# Designing a Minibinder Against BioD, One Swap at a Time

The target is the ATP-dependent dethiobiotin synthetase BioD from Alphaproteobacteria, an enzyme of biotin synthesis.

Target sequence: MRSFFITSSGTDVGKTFVAALLARQLQKRGLRTELLKPVITGFVIGDKNCDSAILIESLGHAAEAERIVAISPWRFHDPISPDMAAQREGRAIDFDELVRFSRTNPISGKVAPDFRFVEGIGGVMVPLTEKKTVLDWTRALGYPVLLVVGSYLGSLNHSLTSALALERSGVEIAGVIVSESTHQPVPMNDTIQTLSRFLPRVPMLALPRLAGGLEAWQEAPDLVTPLFMETSRPRQPVPPKET

The binder is a 74-residue minibinder, and this is the first working design.

Starting design: MRSDDDEAQEEEDARLLRAVRERIREAEAMDDAEAANLAFGLRLYLEGPMTPPARAEIKELVREYPRYIERRRR

Structure prediction before any mutation:
Amino acid sequence: MRSFFITSSGTDVGKTFVAALLARQLQKRGLRTELLKPVITGFVIGDKNCDSAILIESLGHAAEAERIVAISPWRFHDPISPDMAAQREGRAIDFDELVRFSRTNPISGKVAPDFRFVEGIGGVMVPLTEKKTVLDWTRALGYPVLLVVGSYLGSLNHSLTSALALERSGVEIAGVIVSESTHQPVPMNDTIQTLSRFLPRVPMLALPRLAGGLEAWQEAPDLVTPLFMETSRPRQPVPPKET
Amino acid sequence: MRSDDDEAQEEEDARLLRAVRERIREAEAMDDAEAANLAFGLRLYLEGPMTPPARAEIKELVREYPRYIERRRR
Repeated sequence: MRSFFITSSGTDVGKTFVAALLARQLQKRGLRTELLKPVITGFVIGDKNCDSAILIESLGHAAEAERIVAISPWRFHDPISPDMAAQREGRAIDFDELVRFSRTNPISGKVAPDFRFVEGIGGVMVPLTEKKTVLDWTRALGYPVLLVVGSYLGSLNHSLTSALALERSGVEIAGVIVSESTHQPVPMNDTIQTLSRFLPRVPMLALPRLAGGLEAWQEAPDLVTPLFMETSRPRQPVPPKET
Repeated sequence: MRSDDDEAQEEEDARLLRAVRERIREAEAMDDAEAANLAFGLRLYLEGPMTPPARAEIKELVREYPRYIERRRR
């Protein structure tokens, strides 16, 4: 089983969409996939469009309340930083329990998943407790990271700041997925090329907006092959005679 | 200070938490990873206060319990 942490450069840049898309693409290949989103905020009871419901449905299951509890044990009502949201409800996230839950393996006689993705909350430095952030959680797991970023004005700074935080903490970045933002100041390829100059050994993948959303997941670029089926990706530019 | 409404709420909360504990036992008896995760998540209700959002969540969970168990038994 291969385990990954999915984090982002900010809120609402596409972590859940990327996780759901990966699950669809892996399942098409016959690969068993587990998705966890342990901490959610802004949770509304019965919301079929919440992140956890989207993840459950991407695995082919109905998003029933118990399935949401099973993948998202920490659910807070206020749509704010999880440390504050928990405190407003008279609760606290136990960091050691969070790490332990994120490592939970199947126990039954069922075959273990081929892939596990643990989706974070907000960006890489979001506070979870009085003293711990998403970065501390990622580091404690020791999972390689899939970093989801946007392509809006200012996204390069947010992306590189997030990547620096991960690298300075000794966390492996297995890939960066650049999600198409509503407004892009430059073509996606220019964003990709710029990020690649500062992260030359990291796979960089473009994810365009899908007009049909996740229902049209088969029209999306293949993320699985470049992230998981290649041992390394050449960083050699096209020879000058062609370019 | 307690009132008749406070006593009724305490009785309802106790009933809901008994249902949660019963569900935890059922989930733990299933040799299954999803059930283990469910049991863990349900225990977090027992560790926190019974707030209006928590109460509403537990009510929804209790409403769904027969459907979840029925499907997993099949």

The site mixes greasy and charged surface. The target's V69, A70, P73, W74 and F101 offer nonpolar contacts, while E64, E66, R67 and R75 bring charge. The binder meets them mostly with its helices 2 and 3. Structures and outcomes here are all computed; nothing has been measured in a lab.

## Helix 3 beside the target's acidic stretch

Step 1. Problem: Take E to D at position 60 and E to D at position 64, both on helix 3. E60 packs against the target's I45. E64 hydrogen-bonds to the backbone of A65 and packs on it, but sits near the target's E64, a like charge. Does the double variant bind less or more avidly than the working design?

Solution: Equally avidly, by prediction, so the working design stays as it is. D60 still packs on I45, while D64 has only a faint contact with E66. Aspartate is shorter but equally negative, so perhaps little changes in charge terms.

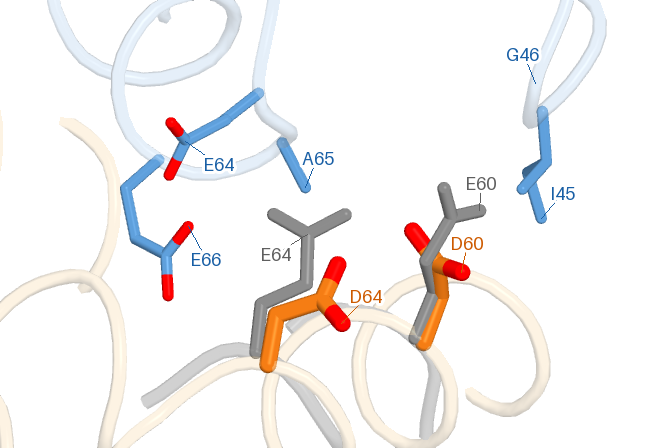
E60D and E64D near the target's I45, A65 and E66, with the old side chains gray, the new ones orange and the target's residues blue. The close-ups each come from a single predicted structure, whose polar contacts are dashed; some don't hold up in repeat predictions, and the text doesn't count them.

Step 2. Problem: Now A to R at position 36 on helix 2, with R to K at position 71 on helix 3. A36 just grazes the target's I107. R71 forms a salt bridge with E64, with the like-charged R67 nearby. Do these mutations hurt or help binding?

Solution: They hurt, and the predicted loss is large. The model no longer places the binder with confidence, so there are no new contacts to read. Lysine keeps the positive charge at 71, so the bulky, charged arginine at 36 is the likelier trouble, though the pair was not separated.

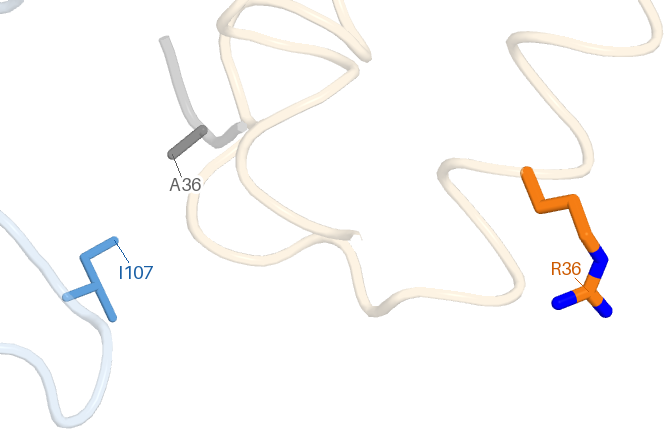
A36R, laid onto the earlier pose, beside the target's I107.

Step 3. Problem: L to A at position 38 and L to E at position 61 change two leucines that face each other's territory. L38, on helix 2, packs on the target's E66 and V69; L61, on helix 3, packs on A65, E66 and V69. Is the variant a stronger binder?

Solution: No, it is predicted to be a far weaker one, with no dependable pose. The likely reason is lost nonpolar contact, made worse by a negative charge arriving near E66.

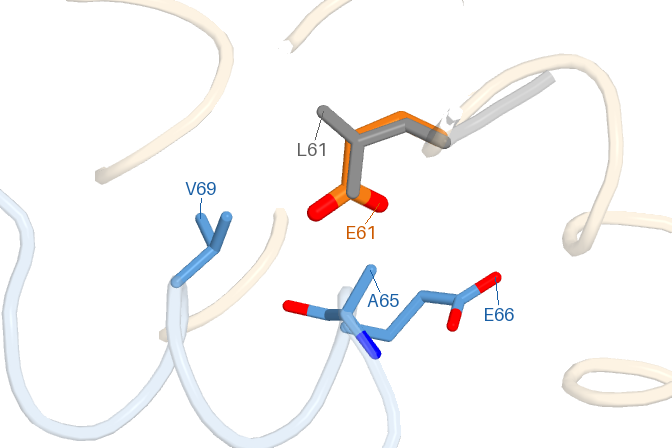
L61E beside the target's A65, E66 and V69.

Step 4. Problem: Return to positions 60 and 64, this time with E to Q and E to S. As before, E60 packs on I45, and E64 bonds to the backbone of A65 with the target's E64 close by. Less or more avid than the working design?

Solution: More avid, according to the model, by a plain margin. Both mutations carry forward. Q60 now packs on A65, and S64 hydrogen-bonds to E66. Both replacements are neutral, which plausibly eases repulsion from the acidic stretch; the aspartates of step 1 could not do that. Which of the two matters more is unknown.

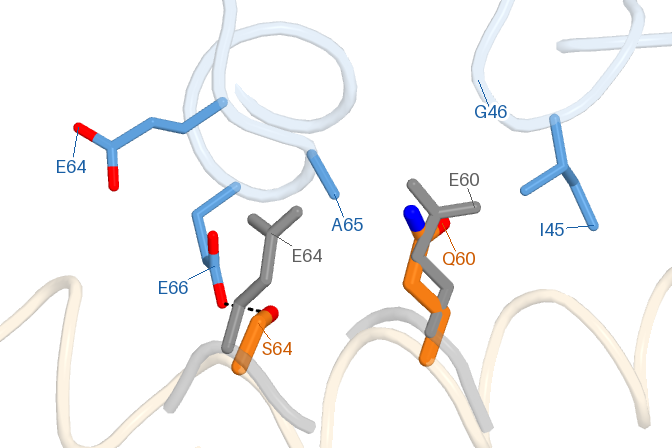
E60Q and E64S near the target's I45, E64, A65 and E66.

## The greasy seam between helices 2 and 3

Step 5. Problem: L to F at position 42 joins L to N at position 61. L42, on helix 2, lightly touches the target's V69, and L61 packs on A65, E66 and V69. Do they hurt or help?

Solution: They hurt badly in the prediction, and the binder loses its reliable placement. Asparagine is polar and smaller than leucine, a poor match for A65 and V69. The phenylalanine may contribute too.

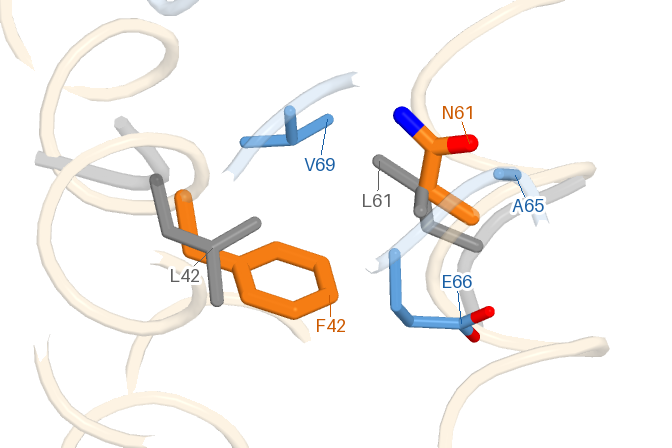
L61N and L42F, laid onto the earlier pose, near the target's A65, E66 and V69.

Step 6. Problem: L to Q at position 38 comes with A to I at position 56. L38 packs on the target's E66 and V69; A56, on helix 3, only brushes I45. Is this a stronger binder?

Solution: No, a much weaker one is expected, again without a trustworthy pose. Glutamine puts a polar group where leucine met V69, which probably costs nonpolar contact. The extra bulk at 56 cannot be ruled out.

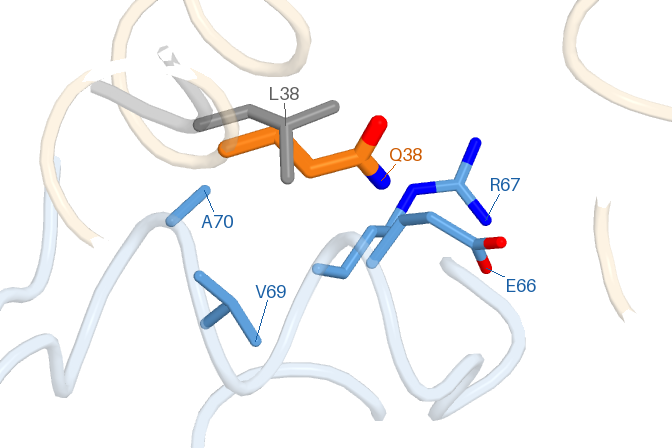
L38Q, laid onto the earlier pose, around the target's E66, V69 and A70.

Step 7. Problem: Further along helix 2, the mutations are G to P at position 41 and L to F at position 44. G41 has slight contact with the target's V69 and P73, while L44 packs on P73 and W74. Would the variant bind less or more avidly?

Solution: Less avidly, by a wide predicted margin, and the model finds no convincing pose. Proline inside a helix tends to disrupt it, and that is the simplest explanation. The effect of phenylalanine at 44 stays hidden behind it.

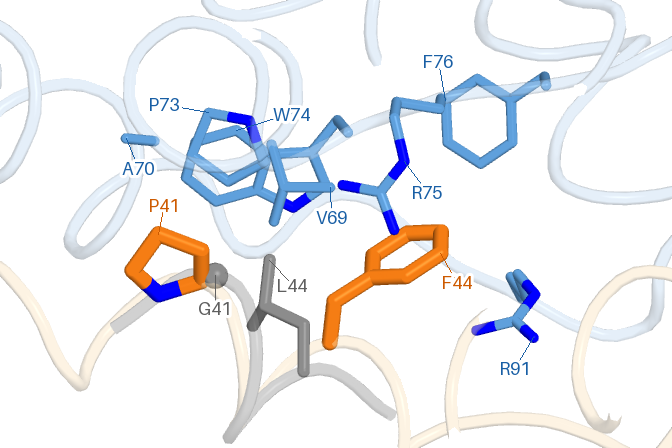
L44F and G41P near the target's V69, P73 and W74.

## The R75 contact and the start of helix 2

Step 8. Problem: On helix 3, E to I at position 57 is paired with S to P at position 64. E57 packs on the target's F43 and I45 and forms a salt bridge with R75. S64 hydrogen-bonds to E66. Help or harm?

Solution: Harm, and a large amount of it is predicted, with the pose lost. Isoleucine cannot pair with R75's charge, and proline is a poor fit within a helix. Either could be responsible.

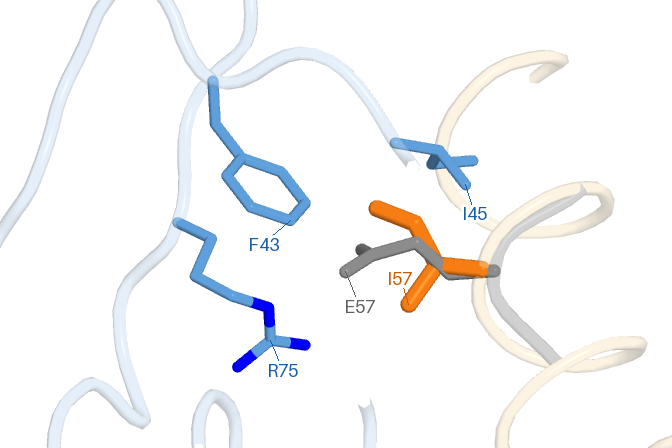
E57I, laid onto the earlier pose, near the target's F43, I45 and R75.

Step 9. Problem: D to E at position 32, in the loop before helix 2, goes with N to R at position 37. D32 lightly touches the target's I107; N37 packs on A70 and F101. Is the variant a stronger binder?

Solution: No, it is computed to be far weaker. The binder shifts on the target. R37 gains a salt bridge with the target's E34 and packs on L36 and A70, but lies near the like-charged R116. Meanwhile the binder's Y45 loses its hydrogen bond to R75, and L38 no longer packs on V69. The new salt bridge seemingly doesn't repay those losses.

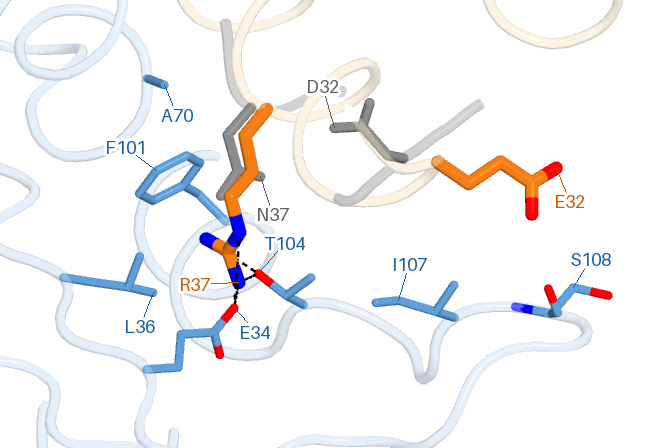
N37R and D32E near the target's E34, A70, F101 and I107.

Step 10. Problem: D to G at position 31, in the same loop, is combined with Y to R at position 65 on helix 3. D31 has faint contact with the target's I107 and K110. Y65's backbone hydrogen-bonds to E66. Less or more avid?

Solution: Far less avid, the model suggests. G31 has no lasting contact, and R65 only skims E66 despite their opposite charges. Contacts also vanish elsewhere: the binder's S64 and Y68 lose theirs with E66, and its E34 stops packing on R67. An arginine here evidently doesn't secure E66, though G31 may share the blame.

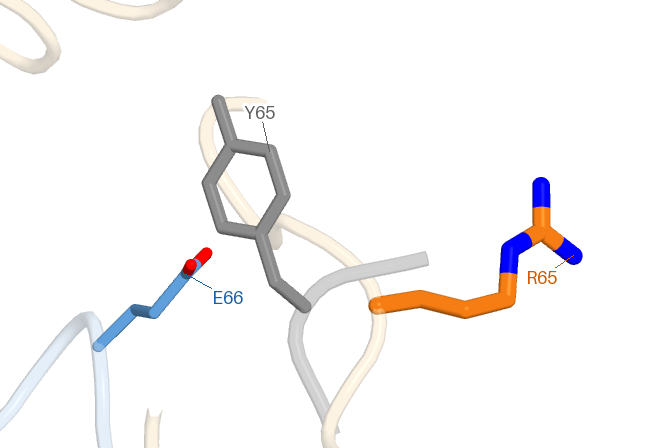
Y65R beside the target's E66.

Step 11. Problem: D to R at position 32 accompanies E to S at position 57. D32 grazes the target's I107; E57 packs on F43 and I45 and holds a salt bridge with R75. Do they hurt or help?

Solution: They hurt, with a large predicted loss and no secure pose. Serine is neutral and small, so it cannot keep E57's salt bridge. The charge reversal at 32 is a second suspect.

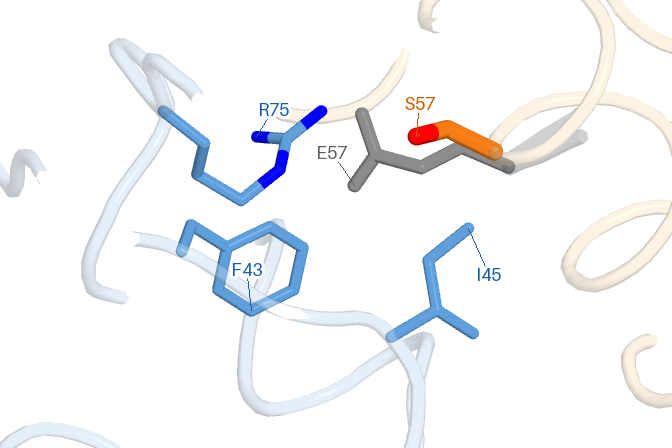
E57S, laid onto the earlier pose, near the target's F43, I45 and R75.

## The far end of helix 3

Step 12. Problem: Y to R at position 65 appears again, now with R to D at position 67. Y65's backbone bonds to the target's E66, and R67 has no steady target contact. Is this a stronger binder?

Solution: No, it is modelled as a much weaker one, and its pose is unreliable. The contacts don't explain the size of the drop, since R67 was touching nothing steadily.

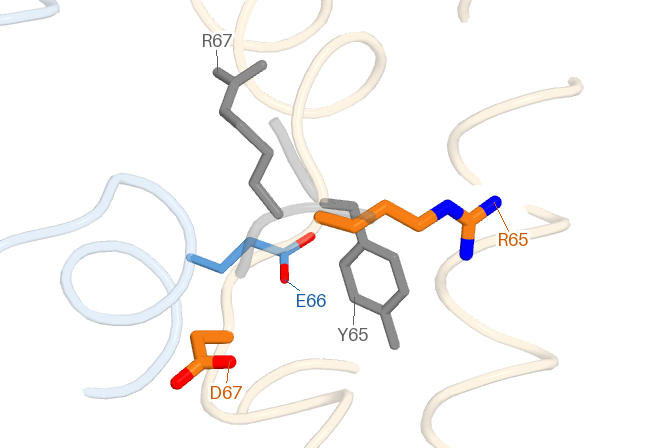
Y65R and R67D near the target's E66.

Step 13. Problem: R to H at position 71 and R to K at position 72 sit near the end of the helix. R71 packs on the target's E64 and forms a salt bridge with it; R72 has only slight contact with R67. Less or more avid than the working design?

Solution: Equally avid, as far as the prediction can tell, so neither mutation is kept. H71 replaces the salt bridge with a hydrogen bond to E64, and K72 has no steady contact. A polar link to E64 may be enough here.

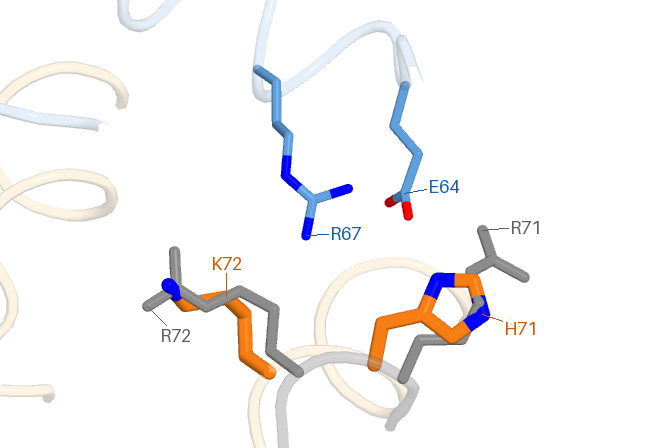
R71H and R72K near the target's E64 and R67.

Step 14. Problem: L to H at position 38 is joined by Y to Q at position 68. L38 packs on the target's E66 and V69; Y68, on helix 3, packs on E66 and R67. Help or harm?

Solution: Harm, and the predicted drop is large. H38 still packs on E66 and V69, and Q68 on E64 and E66. Around them, though, the binder's S64 loses its hydrogen bond to E66 and L61 its packing there. Both replacements are more polar, which may loosen the fit.

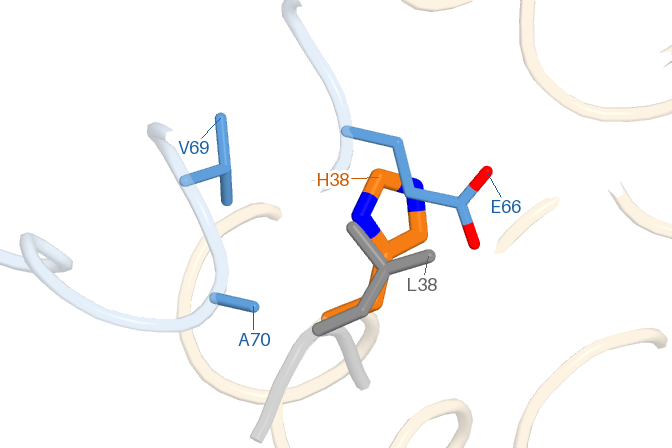
L38H near the target's E66, V69 and A70.

## Both helices around E66 and R67

Step 15. Problem: E to Y at position 34 on helix 2 comes with Y to N at position 68. E34 packs on the target's R67 and forms a salt bridge with it; Y68 packs on E66 and R67. Is the variant a stronger binder?

Solution: No, a far weaker binder is predicted, even though contacts look plentiful. Y34 packs on E66, R67 and A70 and bonds to R67's backbone, while N68 hydrogen-bonds to E64 and E66. What is missing is the charge pairing with R67, a possible but unproven cause.

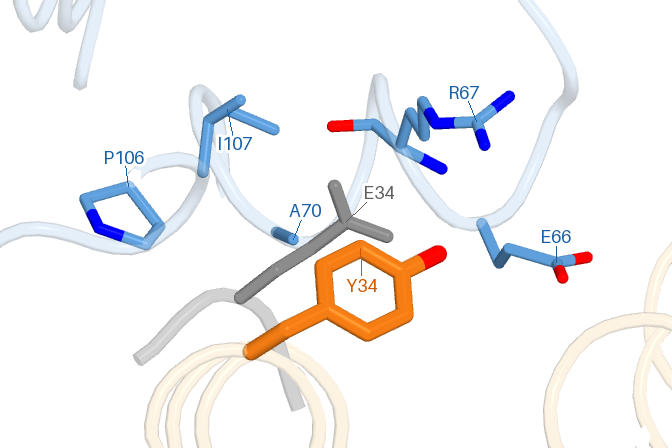
E34Y near the target's E66, R67 and A70.

Step 16. Problem: P to D at position 52, at the start of helix 3, is paired with Y to W at position 65. P52 has no steady target contact, and Y65's backbone hydrogen-bonds to the target's E66. Less or more avid?

Solution: More avid, by a plain predicted margin, and both mutations enter the working design. D52 still touches nothing steadily. W65 keeps the backbone bond and also packs on E66, so the larger aromatic surface is a reasonable explanation, though D52 could contribute indirectly.

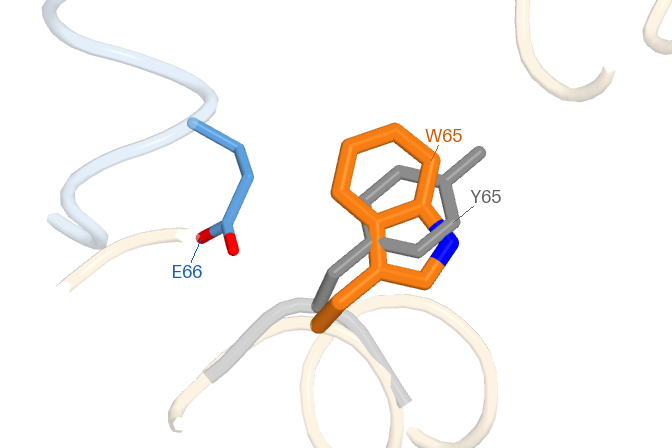
Y65W beside the target's E66.

Step 17. Problem: N to D at position 37 and L to F at position 38 are neighbours on helix 2. N37 packs on the target's A70 and F101; L38 packs on E66 and V69. Do they hurt or help?

Solution: They hurt, with a large loss expected and no confident placement. Phenylalanine is as nonpolar as leucine, so its size may be the problem, or the new charge at 37 may be.

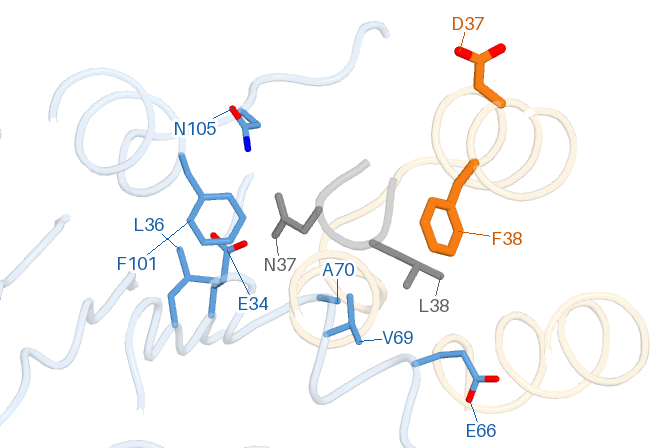
N37D and L38F, laid onto the earlier pose, near the target's E66, V69, A70 and F101.

The best design is therefore the one from step 16, carrying E60Q, E64S, P52D and Y65W. It is predicted to bind far better than the start.

Final design: MRSDDDEAQEEEDARLLRAVRERIREAEAMDDAEAANLAFGLRLYLEGPMTDPARAEIKQLVRSWPRYIERRRR

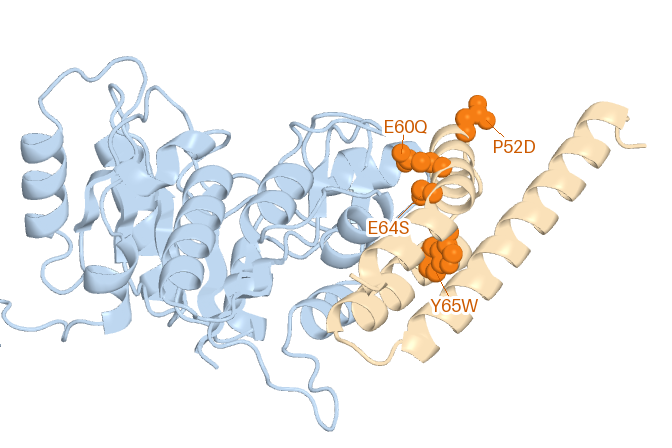
The whole final complex, with the target pale blue, the binder pale orange and the side chains that differ from the start shown as orange spheres.

## What this target wants from a binder

The predictions favor a nonpolar seam flanked by well-matched charges. Leucines at 38 and 61 meet the target's E66 and V69, and every replacement tried there, polar or not, came with a large loss, though always alongside another mutation. F40 and L44 cover P73 and W74; F40 was never changed, and L44 only together with a proline.

Glutamate suits position 57, facing R75, and position 34, facing R67. Asparagine suits 37, where neither charged replacement did well. These too are lessons from paired mutations.

Near the target's E64 and E66, neutral polar side chains at 60 and 64 look better than acids, and a broad aromatic at 65 looks better than arginine. At 71, arginine or histidine can reach E64.

The things to avoid are prolines within the helices, polar groups in the leucine seam, and extra negative charge beside the acidic stretch. A new contact is not enough if the rest of the interface slips.